The starting design was an antibody Fv set against a cyanophage baseplate Pam3 plug gp18 domain-containing protein from Alphaproteobacteria. The structures and binding effects described here, however plausible, were computed and not measured.

Target sequence: MIEIPVIDAPDQELSVVLSDRRCTFRLRYNQTSDRWAFDLALDDQPVLCGRRIVVGRDLFEGLGLGLGILFALGGDDPGRDAFTTGSVRLYHAGLADVAVLSP

Starting design: VH: EVQLVESGGGLVQPGGSLRLSCAASGFNINNYPMHWVRQAPGKGLEWVAYILLVGSLTSYADSVKGRFTISADTSKNTAYLQMNSLRAEDTAVYYCARERIRPSKPKPRKPTFDFAYWGQGTLVTVSS VL: DIQMTQSPSSLSASVGDRVTITCRASQSIDDNLAWYQQKPGKAPKLLIYSADDLESGVPSRFSGSRSGTDFTLTISSLQPEDFATYYCQQSQTLPLTFGQGTKVEIK

Co-folded model of the target and the binder:
Amino acid sequence: MIEIPVIDAPDQELSVVLSDRRCTFRLRYNQTSDRWAFDLALDDQPVLCGRRIVVGRDLFEGLGLGLGILFALGGDDPGRDAFTTGSVRLYHAGLADVAVLSP
Amino acid sequence: EVQLVESGGGLVQPGGSLRLSCAASGFNINNYPMHWVRQAPGKGLEWVAYILLVGSLTSYADSVKGRFTISADTSKNTAYLQMNSLRAEDTAVYYCARERIRPSKPKPRKPTFDFAYWGQGTLVTVSS
Amino acid sequence: DIQMTQSPSSLSASVGDRVTITCRASQSIDDNLAWYQQKPGKAPKLLIYSADDLESGVPSRFSGSRSGTDFTLTISSLQPEDFATYYCQQSQTLPLTFGQGTKVEIK
Repeated sequence: MIEIPVIDAPDQELSVVLSDRRCTFRLRYNQTSDRWAFDLALDDQPVLCGRRIVVGRDLFEGLGLGLGILFALGGDDPGRDAFTTGSVRLYHAGLADVAVLSP
Repeated sequence: EVQLVESGGGLVQPGGSLRLSCAASGFNINNYPMHWVRQAPGKGLEWVAYILLVGSLTSYADSVKGRFTISADTSKNTAYLQMNSLRAEDTAVYYCARERIRPSKPKPRKPTFDFAYWGQGTLVTVSS
Repeated sequence: DIQMTQSPSSLSASVGDRVTITCRASQSIDDNLAWYQQKPGKAPKLLIYSADDLESGVPSRFSGSRSGTDFTLTISSLQPEDFATYYCQQSQTLPLTFGQGTKVEIK
């Protein structure tokens, strides 16, 4: 299980290897909604656009990506400063972690 | 205000069962890992188990695997520790605990699993 | 499993003394170490996380440091309220493990 870092910028991009796949996240803050969303590319192929970051749900839900789960921990869905102030953090748990806990 | 309140401790015979509850307030347990930590009388601290409801992630100490089951009920905002096949060495004060969410840093990191919040504890005594 | 070896098991000190408690991990844990204070009949209280980061509301006389797999909790000027048992805890791997504790007694 590993944190997906979010820096103090309203539009940012990072690449990370998750479950042996290169994942490119583009994280964007929407000022109108006061919420964050992300795009995802796997091996430079877009697979998801504009999914809102909410707490308490698997953010890969319904996509069938085989990447495990992506989730945000915290009290409320993140506003602009939530990641940098420590009210929310974004994590990935790999297939090995999920397989141990899923019946 | 974050509060954790354990209950369900008591006297039980070896081989018996007991269910502990950790009632949470001031936060939603679906959004945080919940842990059980125990302390035998006059002894040190021992981590027992955790649950993260997102993704149904659980883990147990070897001393309790196969005998204890951690679970939670989000409608009651409560975590549980089902303890079966109890032994004298399970005698302890049982605490539930939760980490504080820390600011994100540029480097990817593991969850800290450092316990900023603790309940008051509930005593389990396993004796004939 | 990672074993955490704490020393000393107990110590006596006077108010105003500098107190040092050490904890050694049986293997590398990076900075994934926390320090707790526990008073009789009470739950543990987090003092230090990530080896050297001070928890909110904890007095600045408490500090943590790391050298390899050796970790140190320092109380720069012991106060009467610091009479307690102290535990280290690693979070590098599951199962989470604690040191056996150090009891600090005031002379």

Binder residues carry H: or L: for the heavy or light chain, target residues have no prefix, and numbering is sequential along each chain.

The heavy chain formed the interface. In CDR-H1, H:N30, H:N31 and H:Y32 hydrogen-bonded to the backbones of G56, G74 and G75, respectively. In CDR-H2, H:L52 and H:V54 rested against F71. The long CDR-H3 reached from L73 and the F83 to R89 stretch to the target's N-terminus.

Predicted binding after H:N31->V was worse than that of the starting design, which remained the incumbent, or best design so far. The asparagine had lain against V55 and bonded to the G74 backbone through both its side chain and its main chain. Valine touched both residues without those bonds, and H:N30 lost its bond to G56. This exposed target backbone probably suited a polar partner.

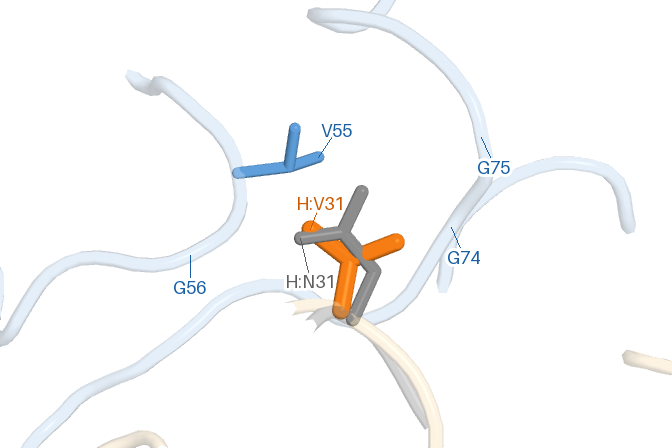
H:N31->V near V55, G56, G74 and G75, with the old side chain gray, the new one orange and target residues blue. Here and below, any dashes link polar atoms that lie close in one sampled model; the text counts only contacts that most of the models share.

Carrying H:Y32->L, the binder formed a weaker modelled interaction than the incumbent did. Tyrosine had covered G74 and hydrogen-bonded to the G75 backbone, whereas the shorter leucine, with no hydroxyl, only grazed L73 and G74. H:R109 also came close to R89, and their like charges may have added to the cost.

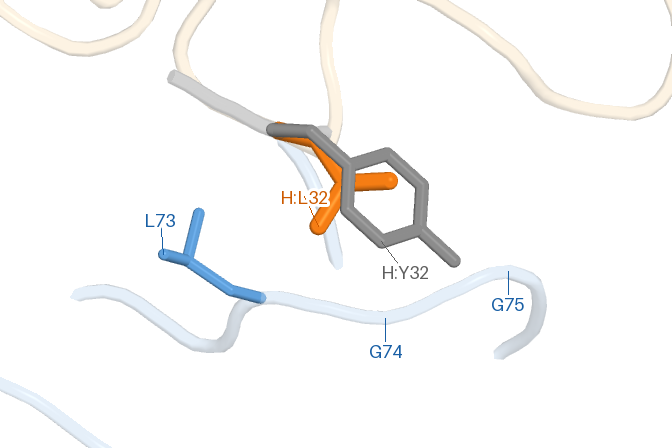
H:Y32->L beside target residues L73, G74 and G75.

H:K107->I seemed not to matter for predicted binding and was not kept. Lysine had only brushed E3, and isoleucine only brushed P5, as expected of a position at the rim. A new contact between H:L52 and L73 brought no evident benefit.

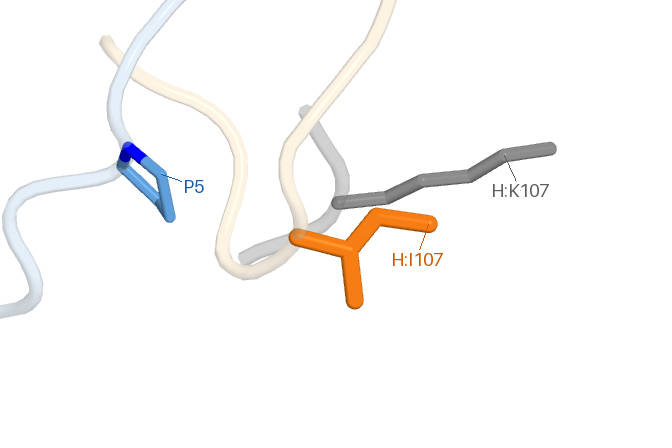
H:K107->I with target residue P5.

Introducing H:P111->M raised the computed affinity, and this mutant became the incumbent. Methionine preserved the contacts with M1 and Y91 and added a main-chain hydrogen bond with M1. Proline has no amide hydrogen and restricts the backbone, so the gain may have come as much from removing it as from adding methionine.

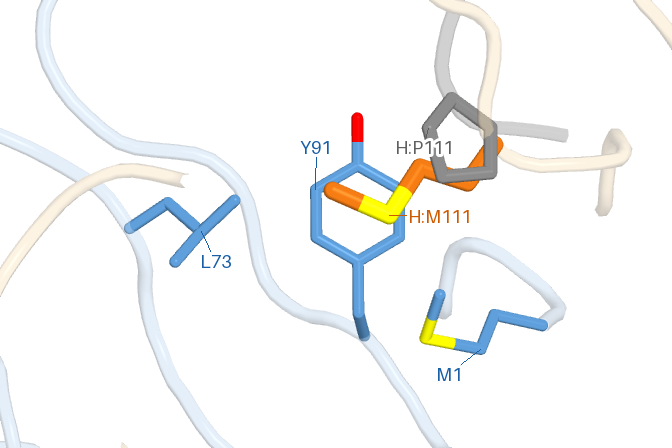
H:P111->M among target residues M1, L73 and Y91.

Compared with that incumbent, the binder carrying H:L52->H showed a gain in predicted affinity, and the mutation was carried forward alongside H:M111. Histidine lay against F71, as leucine had. Elsewhere, H:V54 reached D58 and H:M111 reached F71, although H:N31 lost its main-chain bond with G74. The flat ring may have allowed a closer fit around the phenylalanine.

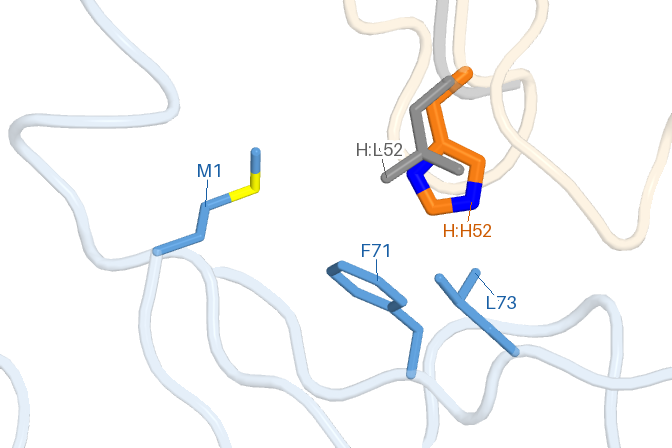
H:L52->H with target residues M1, F71 and L73.

Modelled binding after H:K105->N was worse than the incumbent's. Neither side chain made more than glancing contact, but the surroundings changed. The H:P103 backbone gained a bond to R89, while H:N31 lost its bond to G74, H:P33 left L73 and H:I101 left G86. The cost was probably indirect, arising from how the loops settled.

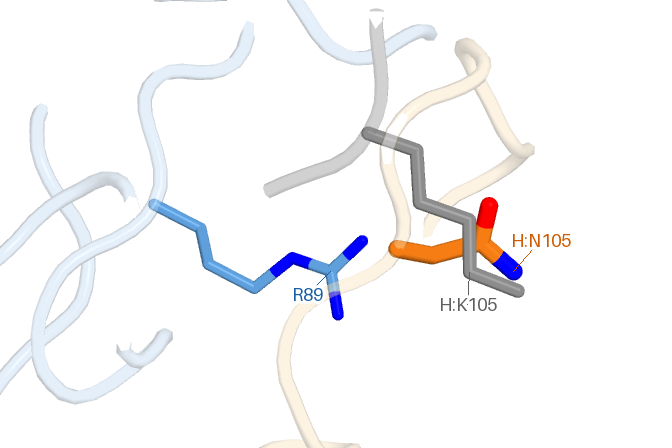
H:K105->N with target residue R89.

With H:I101->F, the binder formed a far weaker predicted interaction than the incumbent. Isoleucine had fitted against L73, G86, V88 and R89. Phenylalanine traded G86 and V88 for G74 and S87. Despite some new contacts elsewhere, H:P33 came off L73, H:P103 came off T85 and H:S104 lost its main-chain bond with F83. The ring appeared too bulky for a site that accommodated a branched aliphatic side chain.

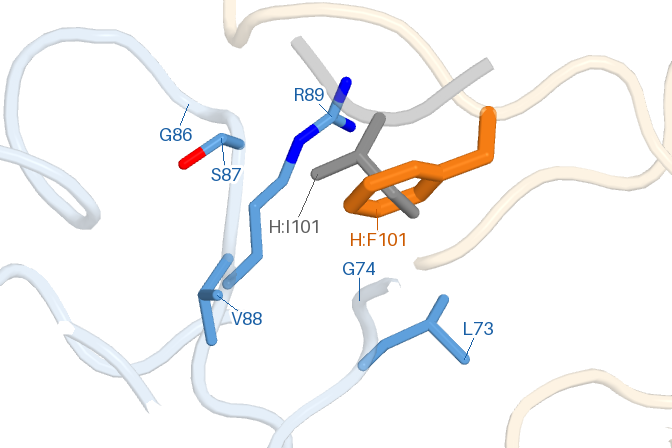
H:I101->F among target residues L73, G74 and G86 to R89.

H:R109->Y seemed to hurt computed binding. Both residues made the same main-chain bond with E3, and the only contact lost was the bond from H:N31 to G74, in another loop. The local contacts did not explain this result.

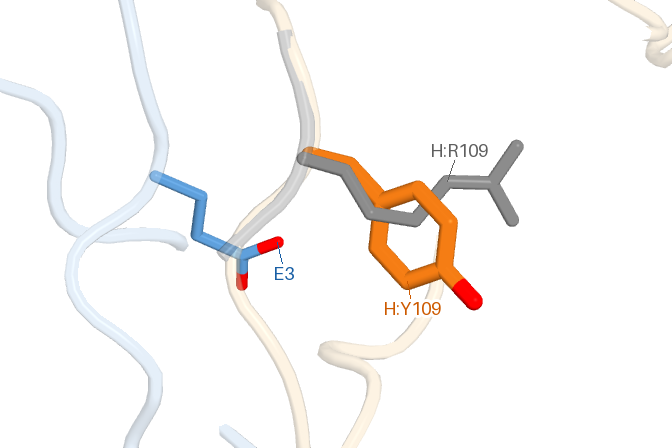
H:R109->Y beside target residue E3.

Introducing H:T58->D sharply lowered the predicted affinity. In the incumbent, the threonine paired its backbone with that of L101, near the target's C-terminus. Aspartate held no lasting contact, and H:L57 also lost its hold on L101. Threonine favors an extended backbone more than aspartate does, which may have supported the pairing.

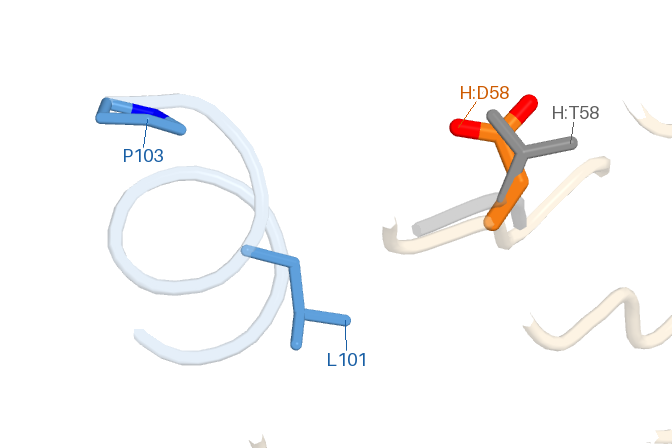
H:T58->D with target residues L101 and P103.

Relative to the incumbent, the H:Y50->E mutant showed a large loss of modelled affinity. Tyrosine had leaned on L101, whereas glutamate found no stable partner. The contacts of H:L57 and H:T58 with L101 disappeared too, as did that of H:M111 with F71. Replacing an aromatic ring with a charge probably unsettled this hydrophobic patch.

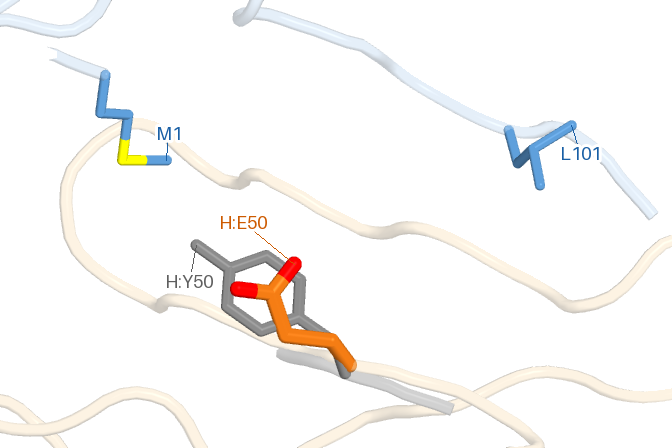
H:Y50->E with target residues M1 and L101.

Binding after H:T58->P was predicted to be far worse than the incumbent's. Proline touched L101 but, lacking an amide hydrogen, was a poor partner for its backbone, and the hydrogen bond vanished. Aspartate and proline had both lost this bond at great cost, suggesting that contact alone could not replace it.

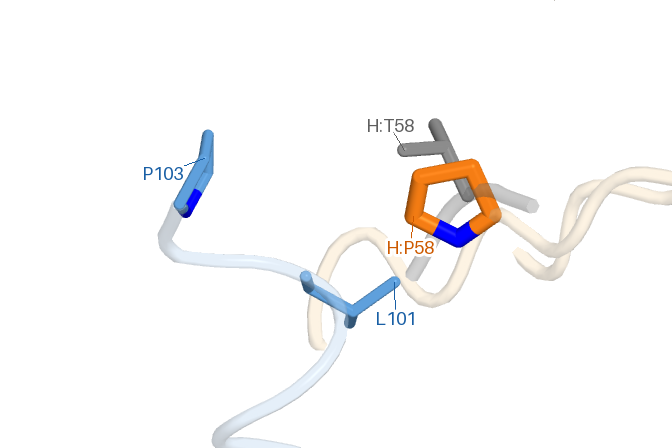
H:T58->P with target residues L101 and P103.

Carrying H:S104->M, the binder formed a computed interaction that roughly matched the incumbent's, so serine stayed. Serine had hydrogen-bonded to E3 and to the backbones of V6 and F83. Methionine instead lay against E3 and P5, and that packing may have offset the lost bonds. H:P103 also left G86, and H:N31 lost its bond to G74, a reason not to blame that bond alone for earlier losses.

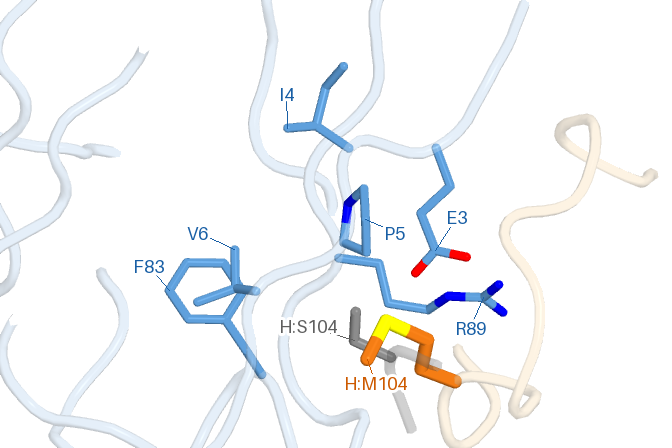
H:S104->M with target residues E3 to V6, F83 and R89.

H:P33->L appeared to harm predicted binding. Leucine touched L73 as proline had, H:N31 regained its main-chain bond with G74, and H:Y50 met M1. However, H:Y50, H:L57 and H:T58 all parted from L101. The larger side chain or freer backbone may have shifted the fit at the expense of CDR-H2.

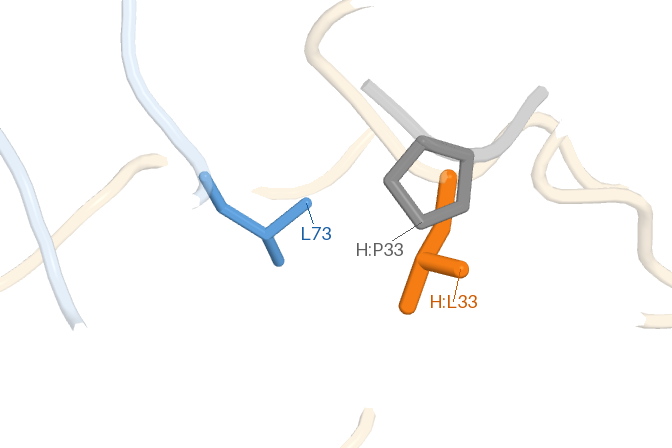
H:P33->L beside target residue L73.

Introducing H:P103->S greatly lowered the expected affinity. Proline had sat against T85 and G86, while serine merely skimmed T85 and R89. H:I101 lost G86 and V88, and the H:N31 bond moved from G74 to G75. The proline ring probably both supplied a contact surface and held this part of CDR-H3 in shape.

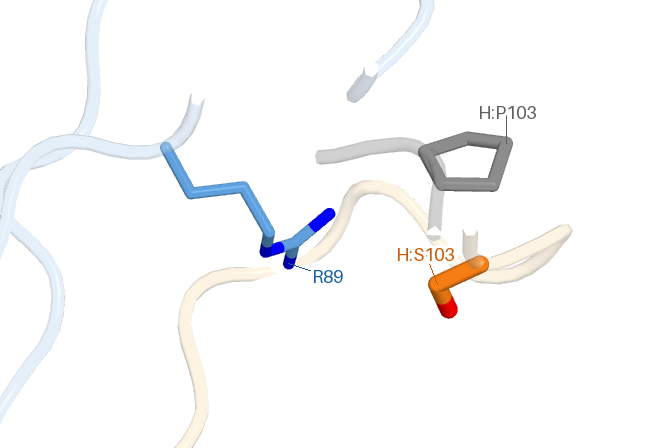
H:P103->S with target residue R89, the old binder superimposed on the new pose.

Compared with the incumbent, the binder carrying H:K110->P showed a gain in predicted affinity and took its place. Like lysine, proline made only faint contact with M1 and I2, but the H:K105 backbone gained a hydrogen bond to E3. Proline may have steadied the loop in a shape suited to the target's N-terminus.

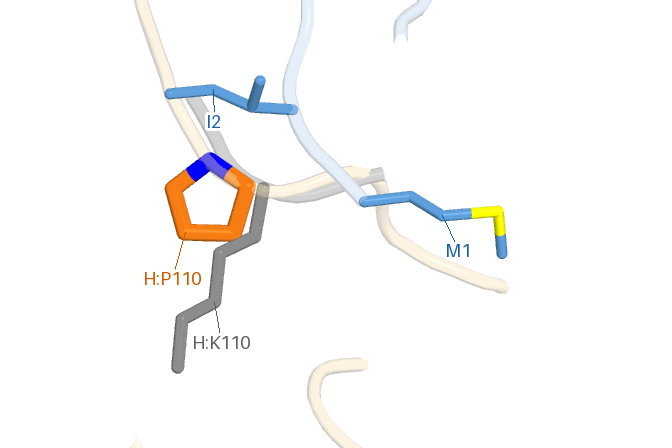
H:K110->P near target residues M1 and I2.

The best design overall combined H:L52->H + H:K110->P + H:P111->M. It was predicted to bind far better than the starting design, and its interface was modelled with confidence.

Final design: VH: EVQLVESGGGLVQPGGSLRLSCAASGFNINNYPMHWVRQAPGKGLEWVAYIHLVGSLTSYADSVKGRFTISADTSKNTAYLQMNSLRAEDTAVYYCARERIRPSKPKPRPMTFDFAYWGQGTLVTVSS VL: DIQMTQSPSSLSASVGDRVTITCRASQSIDDNLAWYQQKPGKAPKLLIYSADDLESGVPSRFSGSRSGTDFTLTISSLQPEDFATYYCQQSQTLPLTFGQGTKVEIK

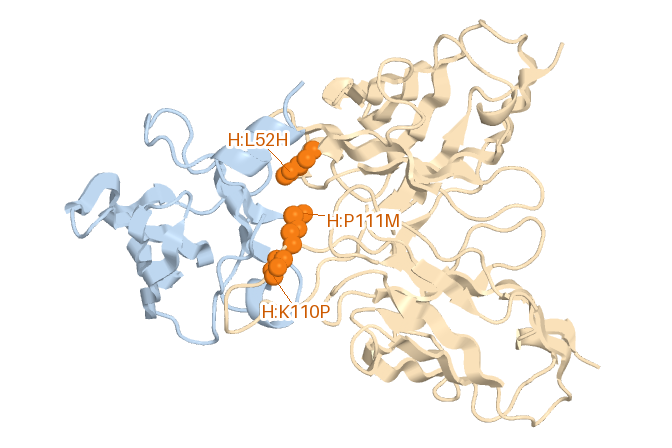
The whole final complex, with the target pale blue, the binder pale orange and the side chains that differ from the start as orange spheres.

Against this target, the predictions favored a binder that satisfied exposed backbone while covering the hydrophobic residues beside it. In CDR-H1, that meant hydrogen-bonding side chains at H:N31 and H:Y32, facing G74 and G75, and compact H:P33 on L73. In CDR-H2, it meant a histidine ring at H:52 against F71, aromatic H:Y50, and H:L57 and H:T58 holding L101 by packing and backbone pairing. In CDR-H3, it meant branched H:I101 and rigid H:P103 around G86, with H:P110 followed by H:M111, whose backbone could bond to M1.

The models tolerated the hydrophobic replacements tried at H:S104 and H:K107, but preferred the original basic residues at H:K105 and H:R109, for reasons the contacts left unclear. They disfavored aliphatic replacements for the polar contacts of CDR-H1 and, most strongly, a bulky ring at H:101, serine at H:103, an acid at H:50, and substitutions at H:58 that broke the backbone pairing with L101.